Substitutions in a minibinder against Peptidase E

The target is Peptidase E from a Marinimicrobia bacterium, and the sequence shown may be one domain of it: MMEKFIIRRFLLMGIIPSLVFAHPFHVSITTFQMNPVSNNIEITLKLFSDDLEDAIHHEGLQPINLGSKNENIKSDSLIFRYLSTHLKILLDQKKYKFNWVGKEIELDITWCYLEIEDVNMFSKGIITNSIFIADYQDQLNISHFYKGKQMETLMHHKDEISGTIFFNEGDNK
The starting binder is a minibinder of 68 residues: DMEPSSEEWEIIKKAYAILQQYVFENPGNLDEEEFLKMIKELAKEQKASEEFAQFLIQLMRFLLKDFQ

Folding the sequences together gives this model.
Amino acid sequence: MMEKFIIRRFLLMGIIPSLVFAHPFHVSITTFQMNPVSNNIEITLKLFSDDLEDAIHHEGLQPINLGSKNENIKSDSLIFRYLSTHLKILLDQKKYKFNWVGKEIELDITWCYLEIEDVNMFSKGIITNSIFIADYQDQLNISHFYKGKQMETLMHHKDEISGTIFFNEGDNK
Amino acid sequence: DMEPSSEEWEIIKKAYAILQQYVFENPGNLDEEEFLKMIKELAKEQKASEEFAQFLIQLMRFLLKDFQ
């Protein structure tokens, strides 16, 4: 399961010469990949680790201490709860449930992997992404959706947390 | 901190579209100075304030690194 996400992450991610300093921007990147063989949607989130940790604290949850020896044993479930609250996808009016696949912490970035199983054919999607928007006025959430040859991009911010995508026919391959 | 207006969010969208096109046209050969010059021209064409133009340039530089 995670091998496919990890390999695709390397293909989608350039080299990050991350400077070790506070990031001046609050940005997240979420990628949805329709897998026509499995009929699953594979979801990769690129999140700043400190933003994620702060957001979980702001929602009154336990400290998670991402990437340390003292990382909270419940960190996966706390993160999954947060992401499931702030990310929603409707495909042809059907709301889909997320499954947690795992996470990786790489410097100041936490990569989260989710999956939606058994997705019916769809021609319209509505994505709501309010990740970190309650915490930062300048939060920018970028969502990419890959389906067949089509790639669509949405931008979410405090004044526009939902966006609509219309998909082409021919998604079976 | 900076809170973009509706017009400024539209400029950010345009800038990101330029980034995506630039990456598509220059696979494996991204030049930060060349790209940021395109963003500076966009900010000028959109009559962006100096403060927003500086924010936009820094944001697009950060986003470009995801493709390097």
All structures here are computed models, and whether each change helps or hurts binding is likewise a computed prediction that no measurement has confirmed.

Quick question: does changing phenylalanine 62 to threonine in the starting design, our first template, make the binder bind the target better?
Prediction: No, it binds far worse. Phe62 lies in helix 3 of the binder, against the target's Phe25 and Phe48. The mutant gives no reliable model of the complex, so its new contacts cannot be read. A likely reason is that threonine, small and partly polar, is a poor replacement for an aromatic ring between two others. The template is unchanged.

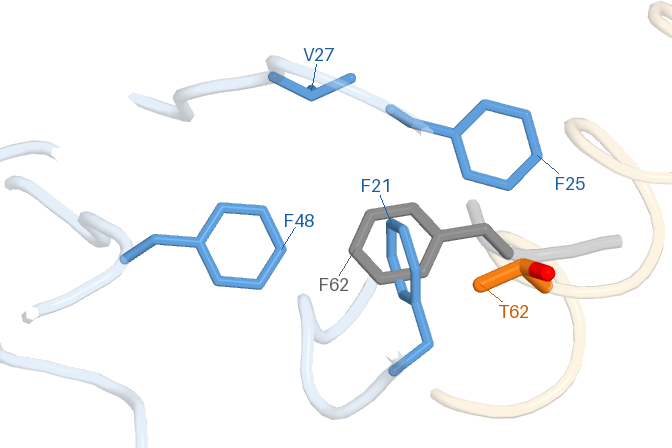
Close-up of phenylalanine 62 to threonine, with the old side chain in gray, the new one in orange and the target's Phe21, Phe25, Val27 and Phe48 in blue. Throughout, dashed lines are the polar contacts of just the one model drawn; the text follows the consensus of the predictions, so the two can differ.

True or false: with aspartate 66 changed to glutamate, the binder no longer binds the target as well as the template.
Prediction: False; it binds better. Residue 66 is in helix 3, where Asp66 forms a salt bridge with the target's Lys46. Glu66 keeps that salt bridge and also touches Ile29 and Lys46, while the binder's Trp9 gains a contact with the target's Asp138. The longer acidic side chain probably reaches more of the target without losing its charge pairing. This mutant becomes the template.

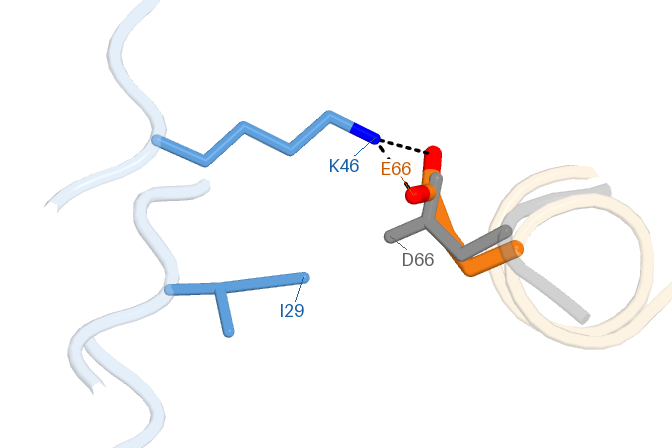
Close-up of aspartate 66 to glutamate, with the target's Ile29 and Lys46.

Should I prioritize phenylalanine 62 to lysine when choosing which binders to make?
Prediction: No, deprioritize it; binding falls steeply. In the template, Phe62 still rests on the target's Phe25 and Phe48. With lysine there, the complex again cannot be modelled with confidence, so no replacement contacts can be described. Putting a positive charge beside two greasy aromatic residues is the probable problem. The template stays.

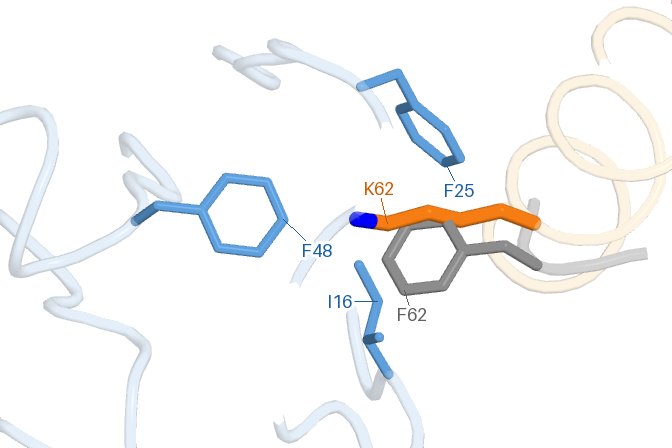
Close-up of phenylalanine 62 to lysine, with the target's Ile16, Phe25 and Phe48.

I was wondering whether you might tell me if changing phenylalanine 62 to leucine and glutamate 66 to tyrosine together makes this a weaker binder of the target.
Prediction: Yes, a much weaker binder. Both residues are in helix 3: Phe62 against Phe25 and Phe48 of the target, Glu66 against Ile29 and paired with Lys46. The double mutant has no dependable modelled pose. Leucine is greasy but not aromatic, and tyrosine cannot supply glutamate's negative charge, so either substitution could be at fault; the pair does not say which. The template is kept.

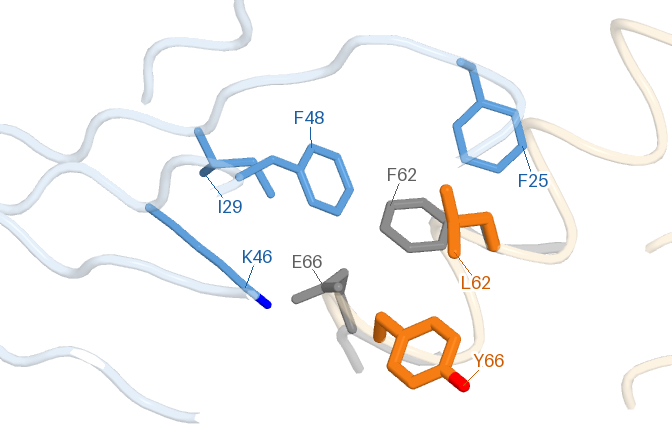
Close-up of phenylalanine 62 to leucine and glutamate 66 to tyrosine, laid onto the earlier design's pose, with the target's Phe25, Ile29, Lys46 and Phe48.

Could you kindly advise me whether tyrosine 16 to glutamate weakens or strengthens the grip of this binder on the target?
Prediction: Weakens it, by a large margin. Tyr16, in helix 1, touches the target's Ile142, His144, Thr153 and Met155 and hydrogen-bonds to His144. The mutant yields no trustworthy pose. Glutamate has no ring and brings a charge that the greasy Ile142 and Met155 would not be expected to welcome. The template does not change.

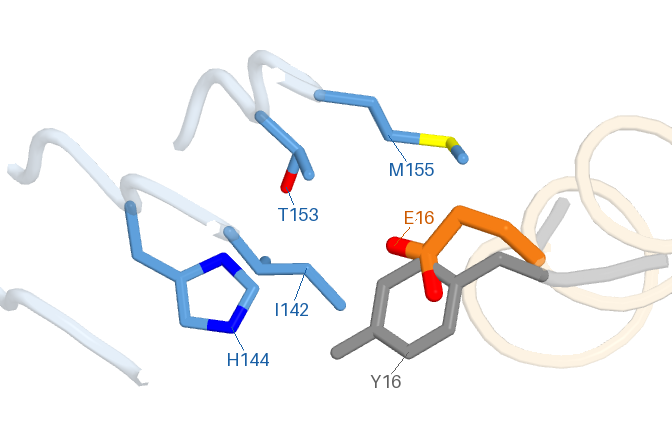
Close-up of tyrosine 16 to glutamate, with the target's Ile142, His144, Thr153 and Met155.

Is this binder a worse binder after proline 4 to leucine and phenylalanine 24 to lysine than the template is?
Prediction: No, it binds better. Residue 4 is in the loop before helix 1, and leucine touches the target's Asp138 just as proline did. The binder's residue 24, in helix 1, has no steady contact with the target before or after. Elsewhere, the binder's Gln58 gains a contact with the target's Pro24, and Phe62 one with Val27. The direct contacts do not explain the gain, and the two substitutions cannot be credited separately. The double mutant becomes the template.

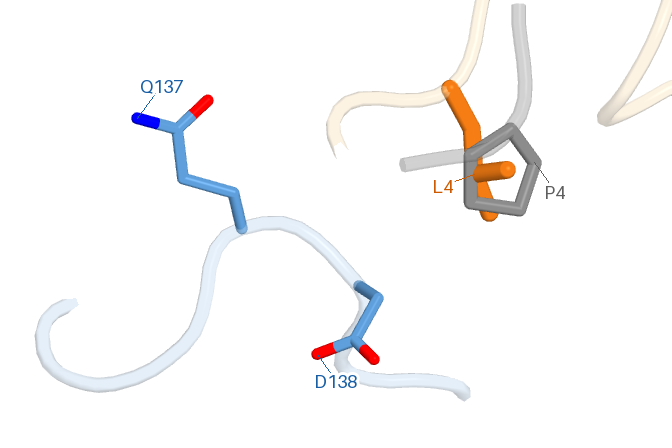
Close-up of proline 4 to leucine, with the target's Gln137 and Asp138.

Quick question: does phenylalanine 55 to tyrosine make the binder bind the target better?
Prediction: Yes, binding goes up. Phe55, in helix 3, lies against the target's Phe25. Tyr55 keeps that contact and adds both packing and a hydrogen bond to Asp138. The inference is simple: tyrosine retains the aromatic ring and adds a hydroxyl that suits an acidic neighbor. This mutant is the new template.

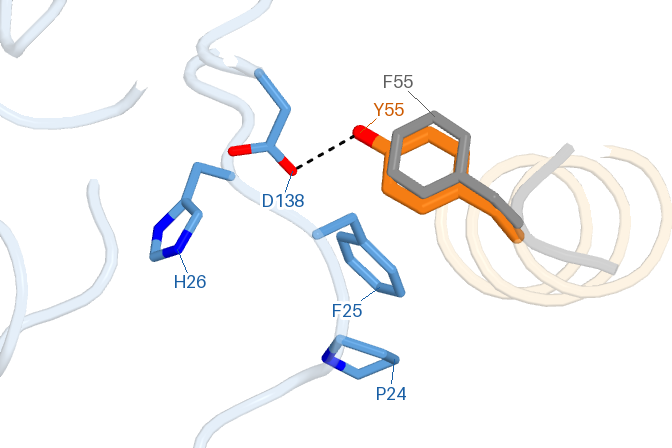
Close-up of phenylalanine 55 to tyrosine, with the target's Pro24, Phe25, His26 and Asp138.

True or false: with tyrosine 55 changed to methionine, the binder no longer binds the target as well as the template.
Prediction: True, it binds less well. Met55 still touches the target's Phe25, but the packing and hydrogen bond to Asp138 are gone. New contacts from the binder's Asp1 to Tyr136 and from Phe62 to Lys46 do not make up for this. Methionine is greasy enough for Phe25 but has no hydroxyl to offer Asp138, which probably accounts for the loss. Tyr55 stays in the template.

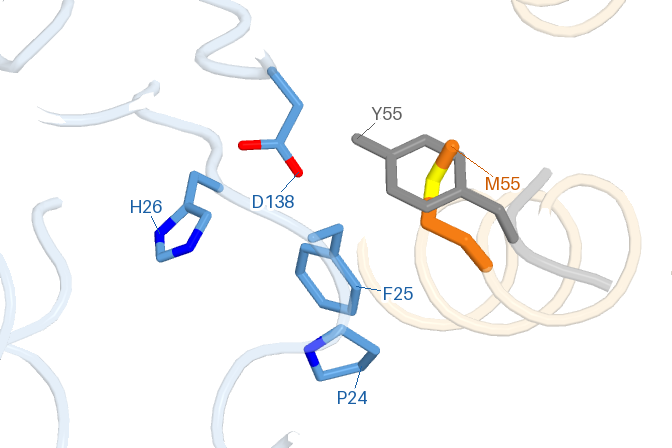
Close-up of tyrosine 55 to methionine, with the target's Pro24, Phe25, His26 and Asp138.

Should I prioritize glutamate 3 to aspartate when choosing which binders to make?
Prediction: No particular reason; binding is about the same. Residue 3 is in the loop before helix 1, and in the template Glu3 touches the target's Gln137. Asp3 keeps that contact and adds a salt bridge with Lys158. The extra charge pairing brings no clear predicted benefit, perhaps because it adds little at this position. The template is retained.

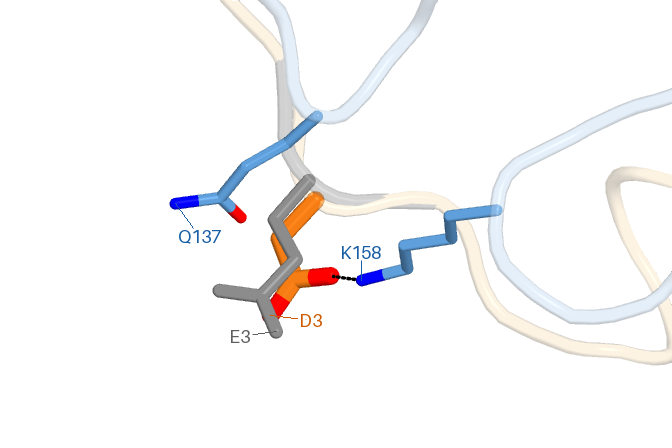
Close-up of glutamate 3 to aspartate, with the target's Gln137 and Lys158.

I was wondering whether you might tell me if glutamine 58 to glutamate with glutamate 66 to asparagine makes this a weaker binder of the target.
Prediction: Yes, a weaker binder. Both positions are in helix 3. Glu58 keeps glutamine's contact with the target's Phe25 but loses the one with Pro24. Asn66 loses the packing on Ile29 and Lys46 and the salt bridge, leaving a hydrogen bond from its own backbone to Lys46. Losing the negative charge opposite Lys46 is a plausible cause, though the pair does not isolate it. The template stands.

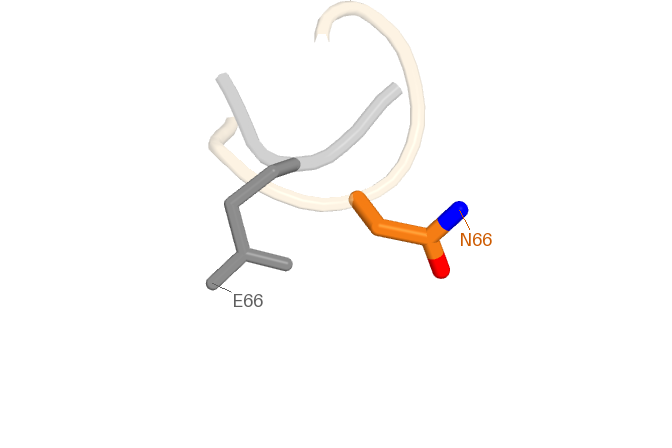
Close-up of glutamate 66 to asparagine, with the old binder laid onto the new pose and no target residue close enough to be drawn.

Could you kindly advise me whether tyrosine 16 to glutamate, now combined with phenylalanine 62 to tyrosine, weakens or strengthens the grip of this binder on the target?
Prediction: Weakens it. Glu16 touches only Met155 of the four target residues that Tyr16 reaches, and the hydrogen bond to His144 is lost. Tyr62 keeps phenylalanine's contacts with Phe25, Val27 and Phe48. Tyr55 also loses its contacts with Asp138. The lost contacts at position 16 are a likely contributor, but the effect of Tyr62 alone remains unknown. The template is not replaced.

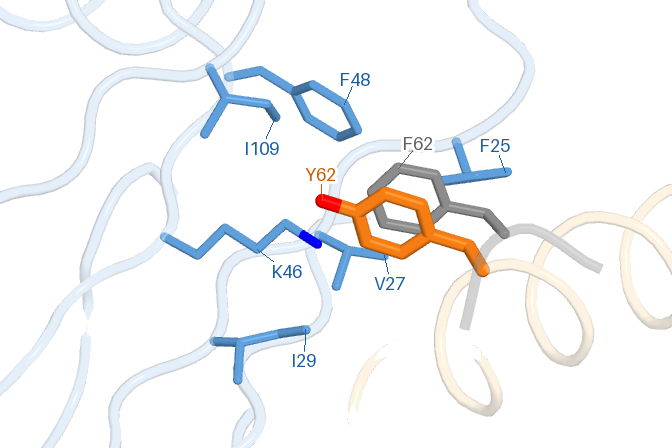
Close-up of phenylalanine 62 to tyrosine, with the target's Phe25, Val27, Ile29, Lys46, Phe48 and Ile109.

Is this binder a worse binder after tyrosine 16 to glycine and glutamine 58 to arginine than the template is?
Prediction: Yes, it binds far worse. Gly16 has only a marginal contact with the target's Met155, and Arg58 keeps Phe25 but not Pro24. The binder's Lys13 loses its packing on Met155, and Gln20 its hydrogen bond to Thr153. Glycine has no side chain to fill the space tyrosine occupied, which probably matters, although arginine 58 may share the blame. The template remains.

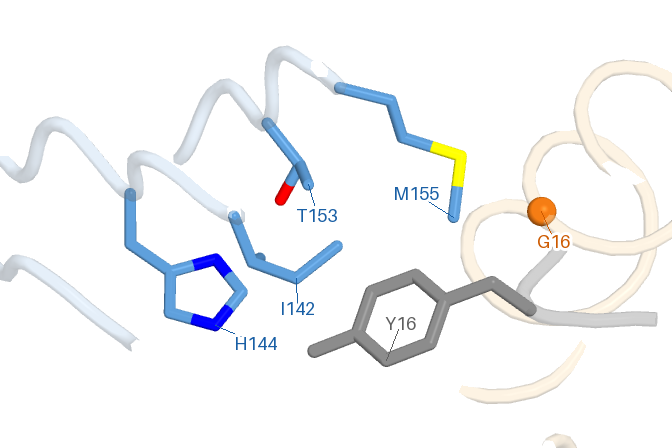
Close-up of tyrosine 16 to glycine, with the target's Ile142, His144, Thr153 and Met155.

Quick question: does glutamate 3 to glutamine make the binder bind the target better?
Prediction: No, binding stays about the same. Gln3 makes only a faint contact with the target's Gln137, where Glu3 packs more fully, and the binder's Asp1 loses its hydrogen bond to the backbone of Gln137. That these losses cost so little suggests that a negative charge at position 3 is not essential. The template is unaltered.

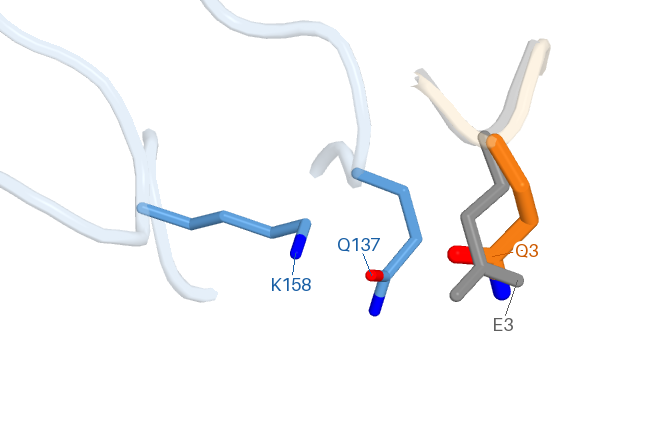
Close-up of glutamate 3 to glutamine, with the target's Gln137 and Lys158.

True or false: with aspartate 1 changed to serine and glutamine 58 to leucine, the binder no longer binds the target as well as the template.
Prediction: False; it binds about as well. Asp1, at the start of the loop, hydrogen-bonds to the backbone of the target's Gln137 but sits near Asp138, a like charge. Ser1 instead packs on Asp138 and hydrogen-bonds to it. Leu58 keeps glutamine's contacts with Pro24 and Phe25. One set of contacts seems to stand in for the other, though opposing effects could be hidden within the pair. The template is kept.

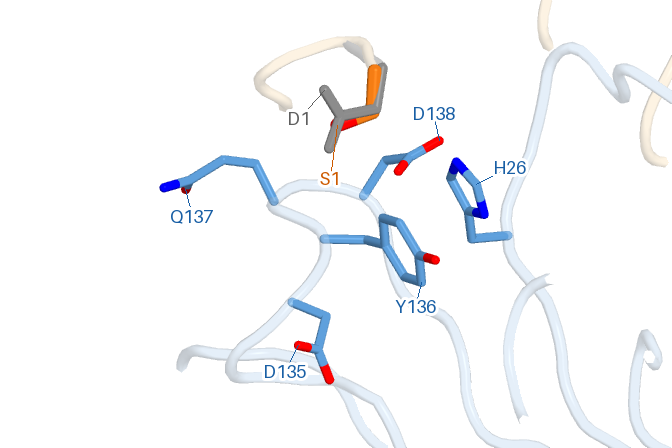
Close-up of aspartate 1 to serine, with the target's His26, Asp135, Tyr136, Gln137 and Asp138.

Should I prioritize tyrosine 16 to histidine when choosing which binders to make?
Prediction: No, deprioritize it; binding falls. His16 still touches the target's Ile142, Thr153 and Met155, but loses both the packing and the hydrogen bond to His144. The binder's Leu63 also lets go of Ile142. Histidine is aromatic, but it is smaller and more polar than tyrosine, which may be why it falls short. Tyr16 stays in the template.

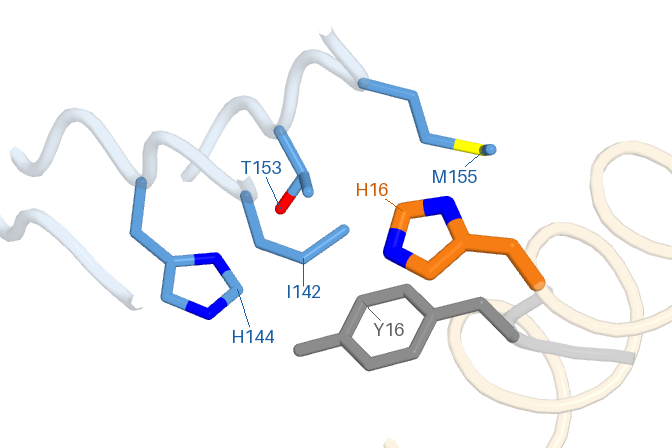
Close-up of tyrosine 16 to histidine, with the target's Ile142, His144, Thr153 and Met155.

I was wondering whether you might tell me if glutamine 20 to arginine makes this a weaker binder of the target.
Prediction: Yes, a weaker binder. Gln20, in helix 1, hydrogen-bonds to the target's Thr153, and Arg20 does the same. The listed contacts therefore do not explain the drop. Arginine's larger size or added positive charge may be unfavorable here, but that is only a guess. The template is left as it was.

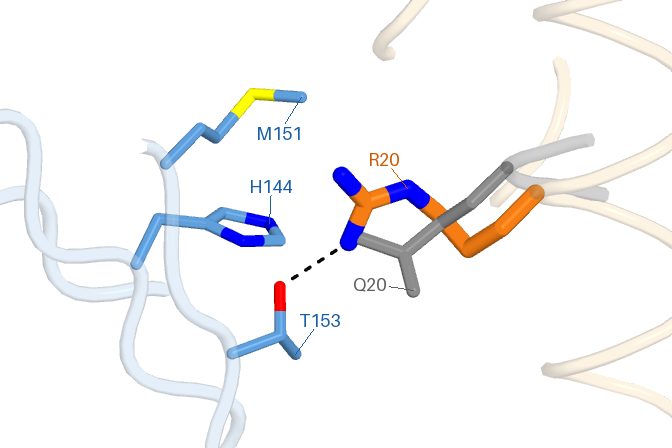
Close-up of glutamine 20 to arginine, with the target's His144, Met151 and Thr153.

The overall best is thus the template carrying Leu4, Lys24, Tyr55 and Glu66, and it is predicted to bind far better than the starting design: DMELSSEEWEIIKKAYAILQQYVKENPGNLDEEEFLKMIKELAKEQKASEEFAQYLIQLMRFLLKEFQ

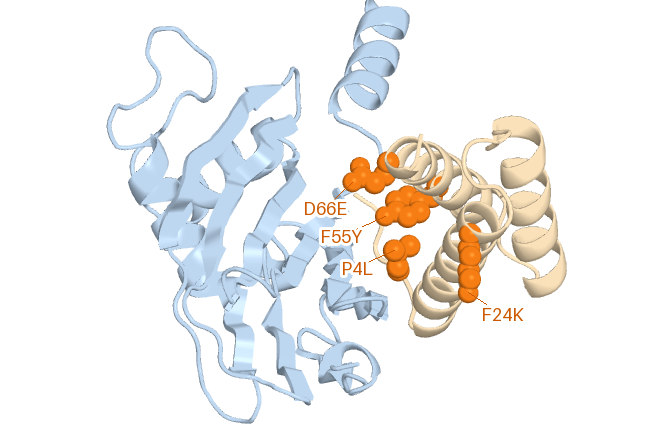
The whole final complex, with the target in pale blue, the binder in pale orange and the side chains that differ from the start as orange spheres.

What does this target want from a binder? The predictions favor a large aromatic side chain at position 62, against Phe25, Val27 and Phe48; threonine and lysine are each predicted to be very costly, while leucine and tyrosine were tried only alongside other substitutions. They favor tyrosine at position 16, which combines greasy contact with Ile142 and Met155 and a hydrogen bond to His144. Glutamate and histidine each do worse there, and glycine does too in a pair.

At position 55, tyrosine is favored because it serves both Phe25 and Asp138; phenylalanine and methionine reach only the first. At position 66, glutamate is preferred to aspartate opposite Lys46. Giving up that negative charge looks unwise, though it was tested only in pairs. Glutamine is favored over arginine at position 20, for reasons the contacts leave open.

Position 3 looks tolerant, and the joint change at positions 1 and 58 is predicted to be neutral. Leucine 4 and lysine 24 are favored as a pair only. Trp9, Lys13, Leu59 and Leu63 also touch the target in the final model, but none was varied, so their importance is untested. In short, the predictions favor keeping the aromatic contacts and the acid facing Lys46, and avoiding charged or undersized side chains where Phe62 and Tyr16 sit.